# Side-chain requirements of a nanobody against a bacterial host attachment protein

Target, the host attachment protein of Deltaproteobacteria bacterium HGW-Deltaproteobacteria-12: MAAKIGLWLDERQAVIVSVTNMSAEITKVKSAIKDEIHAVNNVSSNSEARQDPAAARRNKIKMEEVLGPYYDAIIDNIWSAGEIVIFGAGDAKYELKNRLGKNNLARRIVVFEDADKMADDQIMDKVRQYSS

Starting binder, a 118-residue nanobody (VHH): QVQLVESGGGLVQAGGSLRLSCAASGSTFSDYNMGWYRQAPGKQRDFLAVITDDGITLYADSVKGRFTISRDNAKNTAYLQMNSLKVEDTAVYYCAALDPFSSPPYYWGQGTQVTVSS

Predicted complex (target, then binder):
């Protein structure tokens, strides 16, 4: 029975590690964001907020609508976990946390950390080091 | 908002034991997951243990079997029992309260020094 799930995520992908007594498995969920669009929106939203806050809010809302299926797919993979360990870069982990809250799953989050992108095996090793 | 104060740190010989306490004030303690972290000089803060509001525990592999996290909700206190201490356990130890509904989700204590001598 899978009691613990850990994941690393940013706005481009989530690397999900499901740990049971005897095994760990990786599942990847990728967003539909293209590198070009992600880079422009990331830089523009900081600058636009200082110069034109209304446009920055519209761009952020559009980005969240594009990312909706991505976060839904992540939640589909983790909703049954007893404990959730979350790492990630940038704002993606906060958006996931908010959506877990709307699904009554936020109390399952036991670790919530900033982490730069790392190799899949490093993510797996990190998740396995949280043991009961 | 919650305020956290660690105590119980100090100097101890290798092989010895210490019990750290983390007293919470300000908010409903029973709503938080409570954790312990440590930071050695020049290193990032490392996870050690967490205990959920309903008593589920997780440990870092490096301390599993030697360290035990517990909580007493009536006293608004979390504990870290540290046994079989090693010189590499020397660090500043921090208590953390995780509120998954706040942003940022962690409240941190000020830290307590643990020094393990050979």

The site spans the target's helical residues Lys97, Ala106 and Arg107, the stretch from Ile109 to Phe112, nearby Glu83, and the C-terminal residues Gln129 to Ser132. The nanobody meets it with its three CDR loops and part of its framework. Numbering is sequential along each chain and follows no antibody scheme.

All structures and binding effects here are model predictions, and none is an experimental finding. Each step mutates the best design so far, called the reference, and is compared with it.

## The central stretch and the CDR3 contacts

The first step puts glutamate in place of the binder's Asn33 and aspartate in place of Thr52. The variant's predicted affinity sinks far below the reference, and no reliable binding arrangement emerges. Asn33 hydrogen-bonds to the backbone of target Ile109, while Thr52 only grazes Val110. Carboxylates may be poorly accommodated beside backbone and nonpolar groups, but neither mutation can be blamed individually.

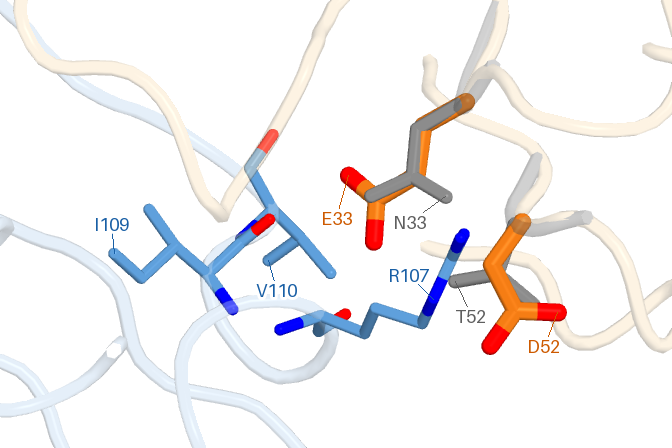
Glutamate at binder position 33 and aspartate at 52, overlaid on the reference pose near target Arg107, Ile109 and Val110, with old side chains gray, new ones orange and target residues blue. In every panel, a dashed line is a polar contact in that particular model; the description keeps to bonds found in a majority of the models.

Threonine in place of the binder's Pro105 is predicted to strengthen binding. Proline packs against target Phe112. Threonine keeps that contact and also packs against and hydrogen-bonds to Lys97, plausibly because it offers both a methyl and a hydroxyl group. Elsewhere, binder Asn33 gains a hydrogen bond to the Arg107 backbone, and binder Val50 and Leu98 pick up target Val110 and Val111, respectively. Binder Pro100 loses its backbone bond to Lys97. This variant becomes the reference.

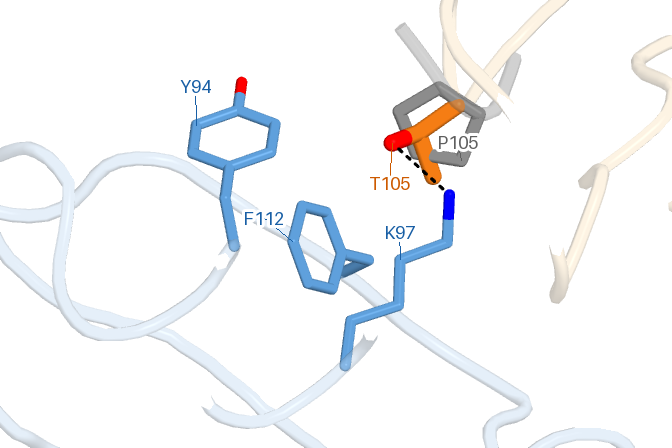
Threonine in place of binder Pro105, with target Tyr94, Lys97 and Phe112.

When leucine in place of the binder's Phe101 is combined with valine in place of Thr105, contact with the target should weaken sharply. The model cannot place this variant with confidence. Leucine lacks the broad ring that covers target Gly101, Ala106 and Arg107, and valine lacks the hydroxyl available to Lys97. Either loss could account for the result.

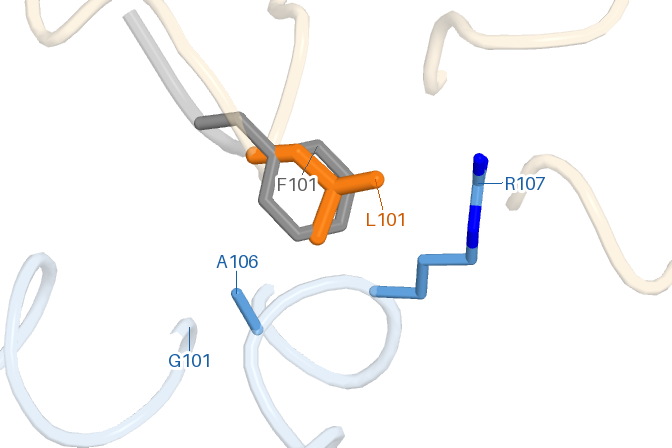
Leucine in place of binder Phe101, overlaid on the reference pose by target Gly101, Ala106 and Arg107.

## The target's C-terminus

With tryptophan in place of the binder's Tyr59, affinity probably rises above the reference in the model. The backbone-to-backbone hydrogen bond with target Ser131 persists, and the new residue also packs against Ser131 and Ser132. The larger ring system appears to cover more of the chain end, outweighing the loss of binder Lys64's hydrogen bond to the Ser132 backbone. Trp59 is carried forward with Thr105.

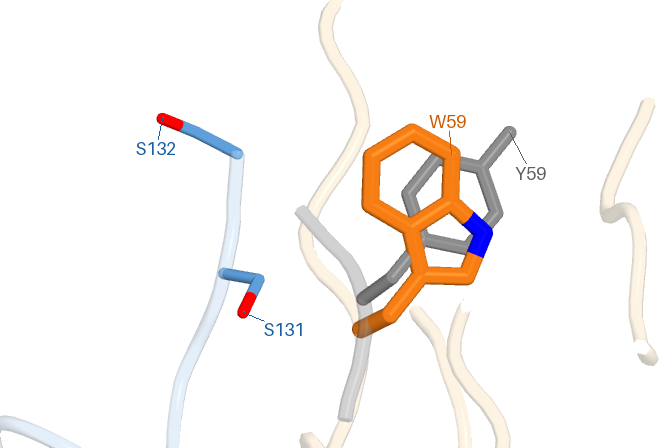
Tryptophan in place of binder Tyr59, with target Ser131 and Ser132.

## Around target Arg107

Tryptophan in place of the binder's Asp53 is predicted to weaken binding greatly, leaving no dependable model of the complex. Aspartate forms a salt bridge with target Arg107. Tryptophan removes the negative charge and adds considerable bulk, and both changes may count against it.

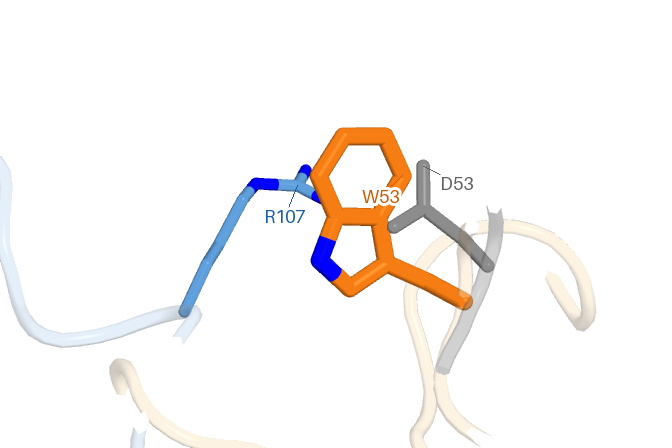
Tryptophan in place of binder Asp53, with target Arg107.

When tryptophan in place of the binder's Pro100 is applied with glutamine in place of Ser102, contact should weaken severely, and the computed pose becomes uncertain. Pro100 rests on target Ala106 and Arg107, and Ser102 hydrogen-bonds through its backbone to Lys97. Larger residues could crowd this surface, and losing proline could loosen the loop, but the step does not separate the two mutations.

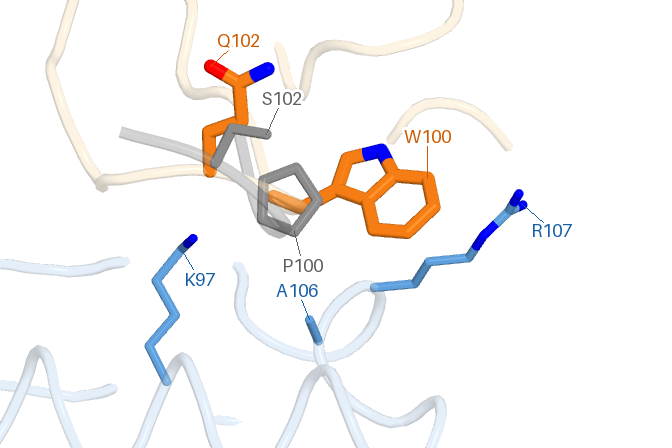
Tryptophan at binder position 100 and glutamine at 102, with target Lys97, Ala106 and Arg107.

The variant with lysine in place of the binder's Phe101 has a predicted affinity far below the reference and no well-defined pose. A flat ring lying on target Ala106 and Arg107 gives way to a flexible, charged chain. Lost packing is a likely cause, perhaps compounded by repulsion from the arginine.

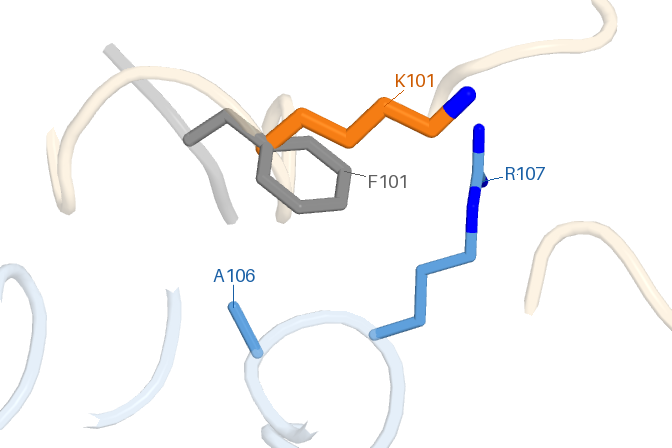
Lysine in place of binder Phe101, overlaid on the reference pose by target Ala106 and Arg107.

The modelled effect of glutamate in place of the binder's Asp53 is to weaken binding drastically, with no trustworthy placement on the target. Glutamate retains the charge that pairs with target Arg107 and is only one methylene longer. Together with the tryptophan result, this suggests that the position needs aspartate's short reach and that charge alone is insufficient.

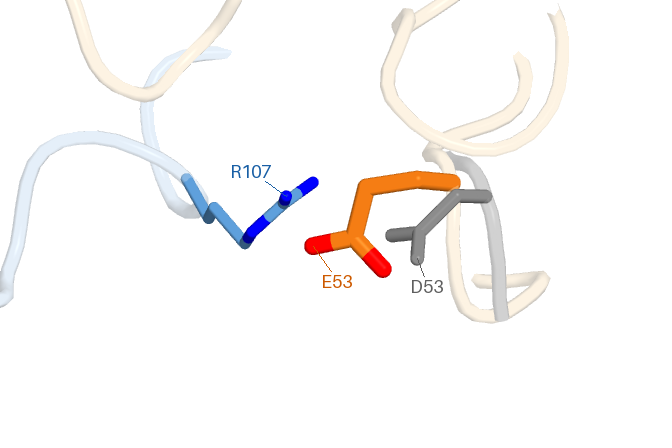
Glutamate in place of binder Asp53, overlaid on the reference pose by target Arg107.

With lysine in place of the binder's Asn33, contact should weaken greatly, and the model again settles on no credible arrangement. In the reference, the compact amide hydrogen-bonds to the backbone of target Arg107 and Ile109. Lysine, like the glutamate tried earlier, is longer and charged, and probably cannot reproduce that geometry.

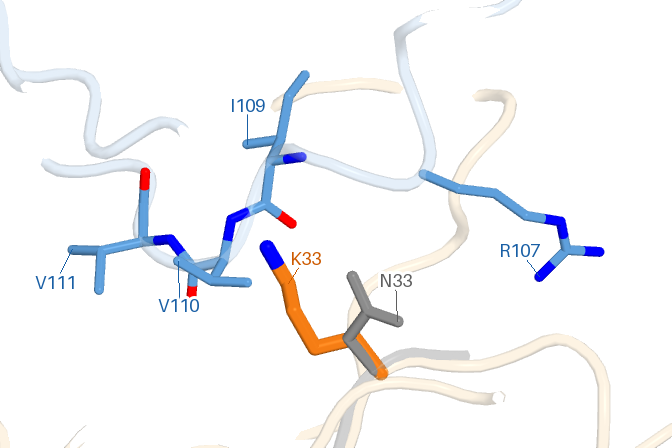
Lysine in place of binder Asn33, overlaid on the reference pose by target Arg107, Ile109, Val110 and Val111.

## The two flanks of the site

Isoleucine in place of the binder's Trp59 sends predicted affinity far below the reference, and the binding mode is unresolved. Tryptophan packs on target Ser131 and Ser132 and makes a backbone bond to Ser131. Since tyrosine also supports that bond, the position seems to favor an aromatic ring over a smaller, branched side chain.

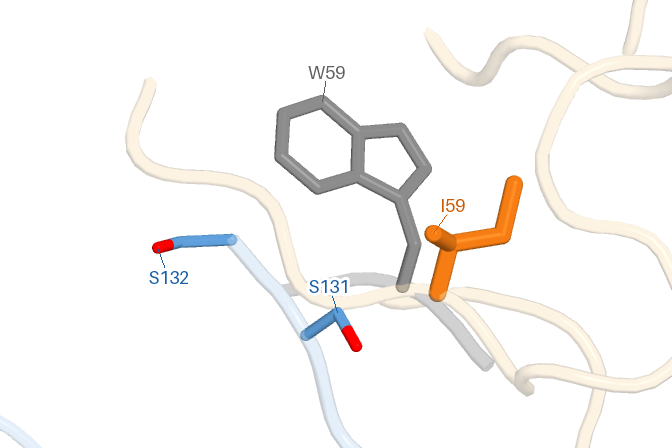
Isoleucine in place of binder Trp59, with target Ser131 and Ser132.

Tyrosine in place of the binder's Asp31, together with valine in place of Phe101, is expected to weaken binding severely. No convincing complex is obtained. In the current reference Asp31 forms a salt bridge with target Arg107, and Phe101 packs on Ala106 and Arg107. The pair removes both the charge and the ring, so this step alone cannot say which matters.

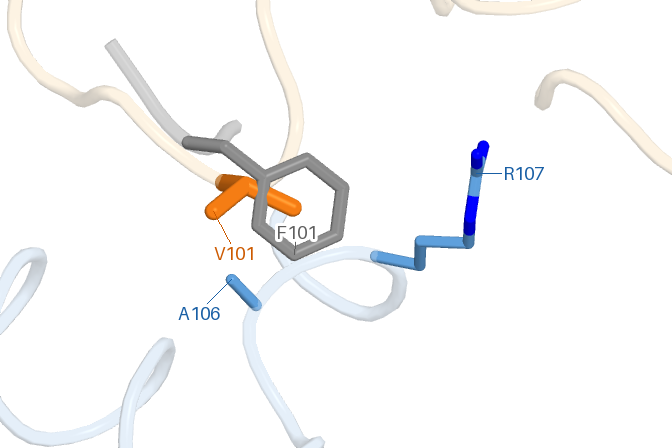
Valine in place of binder Phe101, overlaid on the reference pose by target Ala106 and Arg107.

When tyrosine in place of the binder's Asp31 is instead paired with lysine in place of Ile56, contact should strengthen. The contacts do not readily explain the gain. Tyr31 gives up the salt bridge and only brushes target Arg107, and Lys56 scarcely reaches Glu83, on which isoleucine packs. Binder Asp53 does gain packing against Arg107. Neither mutation can be credited alone, and both enter the reference. The tolerance of Tyr31 here points to Val101 as the likelier problem in the preceding step.

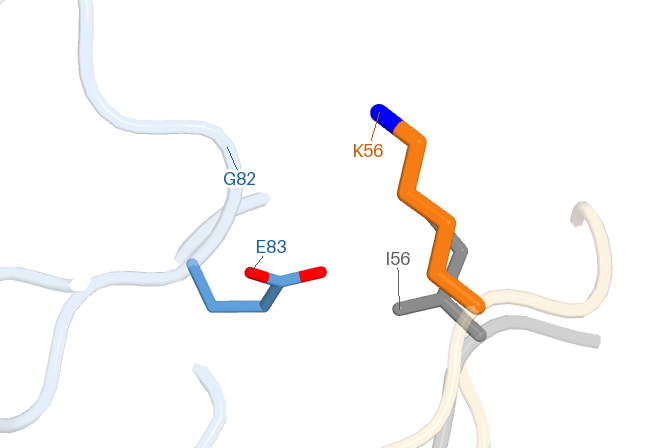
Lysine in place of binder Ile56, with target Gly82 and Glu83.

With asparagine in place of the binder's Lys56, predicted affinity stays about level with the reference. Both residues make only marginal contact with target Glu83, which suggests that the positive charge contributes little. Binder Ser30 gains a backbone hydrogen bond to Arg107 without evident benefit. The reference keeps Lys56.

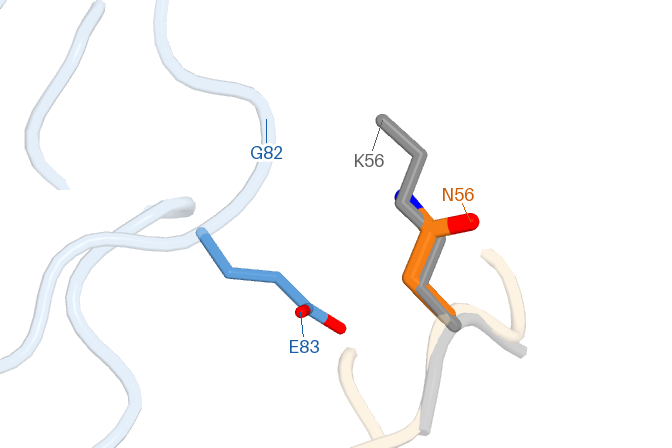
Asparagine in place of binder Lys56, with target Gly82 and Glu83.

## Packing on target Val110 and the adjacent helix

Valine in place of the binder's Leu98 is predicted to weaken binding greatly, and the nanobody's position becomes uncertain. Leucine packs on target Ile109 and Val110. Valine is also hydrophobic but one carbon shorter, so it may fail to reach them and leave a gap.

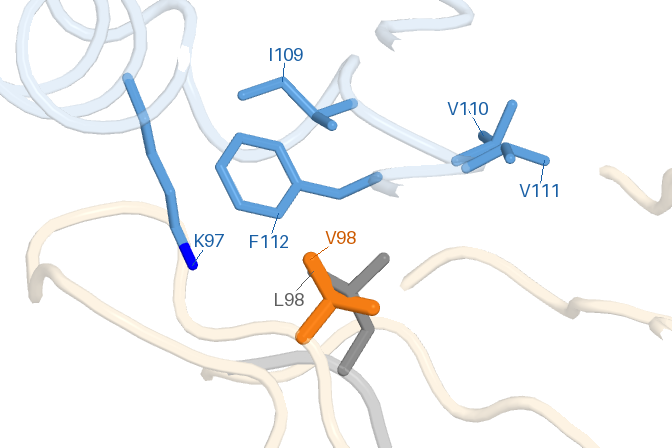
Valine in place of binder Leu98, with target Lys97 and Ile109 to Phe112.

When isoleucine in place of the binder's Leu58 is applied with aspartate in place of Ser102, contact should weaken sharply, and no reliable pose results. Leu58 lies against target Val110, Tyr130 and Ser132, where a shifted branch point may fit poorly. Aspartate might attract target Lys97, but Ser102 binds that residue through its backbone, which could be disturbed. The individual effects remain unknown.

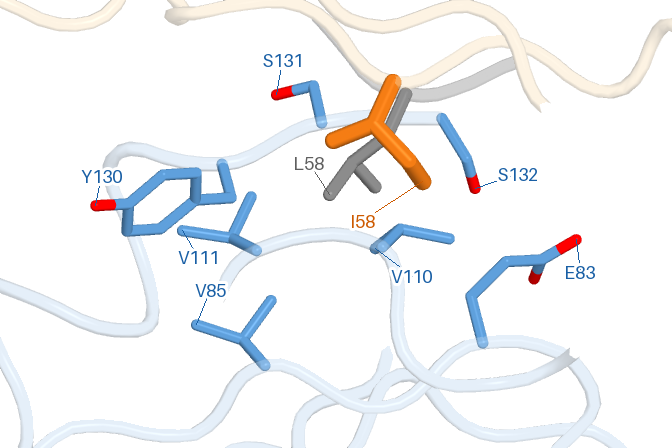
Isoleucine in place of binder Leu58, with target Glu83, Val85, Val110, Val111 and Tyr130 to Ser132.

The variant with isoleucine in place of the binder's Val50 falls far below the reference in predicted affinity. It still docks, and isoleucine packs on target Val110 just as valine does. The contacts therefore do not explain the loss, although the extra carbon may crowd a tight space.

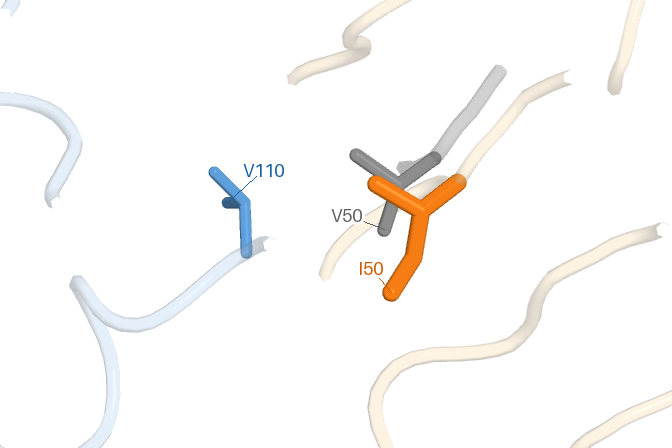
Isoleucine in place of binder Val50, with target Val110.

The computed effect of methionine in place of the binder's Phe101 is to weaken binding greatly. Methionine keeps the contact with target Gly101 but loses Ala106 and Arg107. Binder Asn33 also loses its bond to the Arg107 backbone, Asp53 its packing on Arg107, and Leu98 its packing on Ile109. The ring thus appears to support neighboring contacts, consistent with the poor showing of every variant that replaces it.

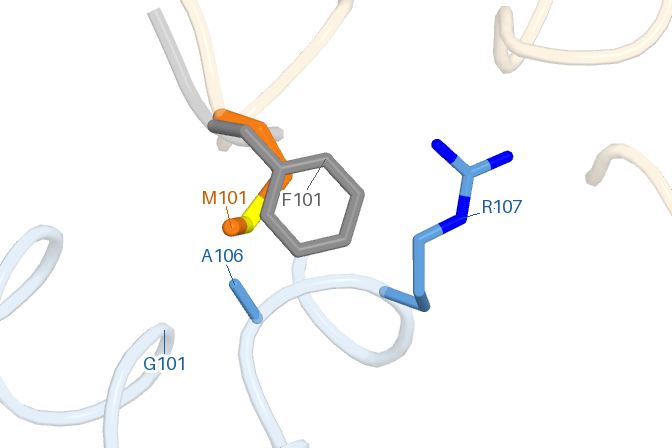
Methionine in place of binder Phe101, with target Gly101, Ala106 and Arg107.

## The resulting interface

The best design overall carries Tyr31, Lys56, Trp59 and Thr105. It is predicted to bind far better than the starting nanobody, and its interface is modelled with confidence.

Final sequence: QVQLVESGGGLVQAGGSLRLSCAASGSTFSYYNMGWYRQAPGKQRDFLAVITDDGKTLWADSVKGRFTISRDNAKNTAYLQMNSLKVEDTAVYYCAALDPFSSPTYYWGQGTQVTVSS

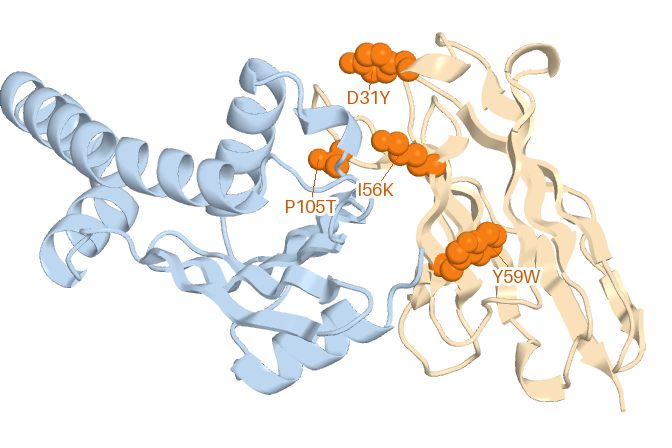
The whole final complex, with the target pale blue, the binder pale orange and side chains that differ from the start as orange spheres.

Around target Arg107, the predictions favor a short acid at binder position 53, a small neutral amide at 33 to bond with the backbone, and an aromatic ring at 101 over the helix. At target Ile109 and Val110, they favor closely sized hydrophobic residues: valine at binder position 50 and leucine at 98. Binder Leu58, Pro100 and Ser102 also make contacts worth preserving, although they are tested only in double mutants.

At target Lys97 and Phe112, the predictions favor threonine at binder position 105, which can both pack and hydrogen-bond. At the target's C-terminus they favor a large aromatic residue at binder position 59, with tryptophan ahead of tyrosine. Binder Phe47, Asp61, Lys64 and Tyr106 complete the interface but are not varied, while positions 31 and 56 appear more permissive.

The changes to avoid, according to the predictions, are a long, charged side chain at binder position 33, a longer one at 53, loss of the ring at 59 or 101, and even a one-carbon change in size at 50 or 98.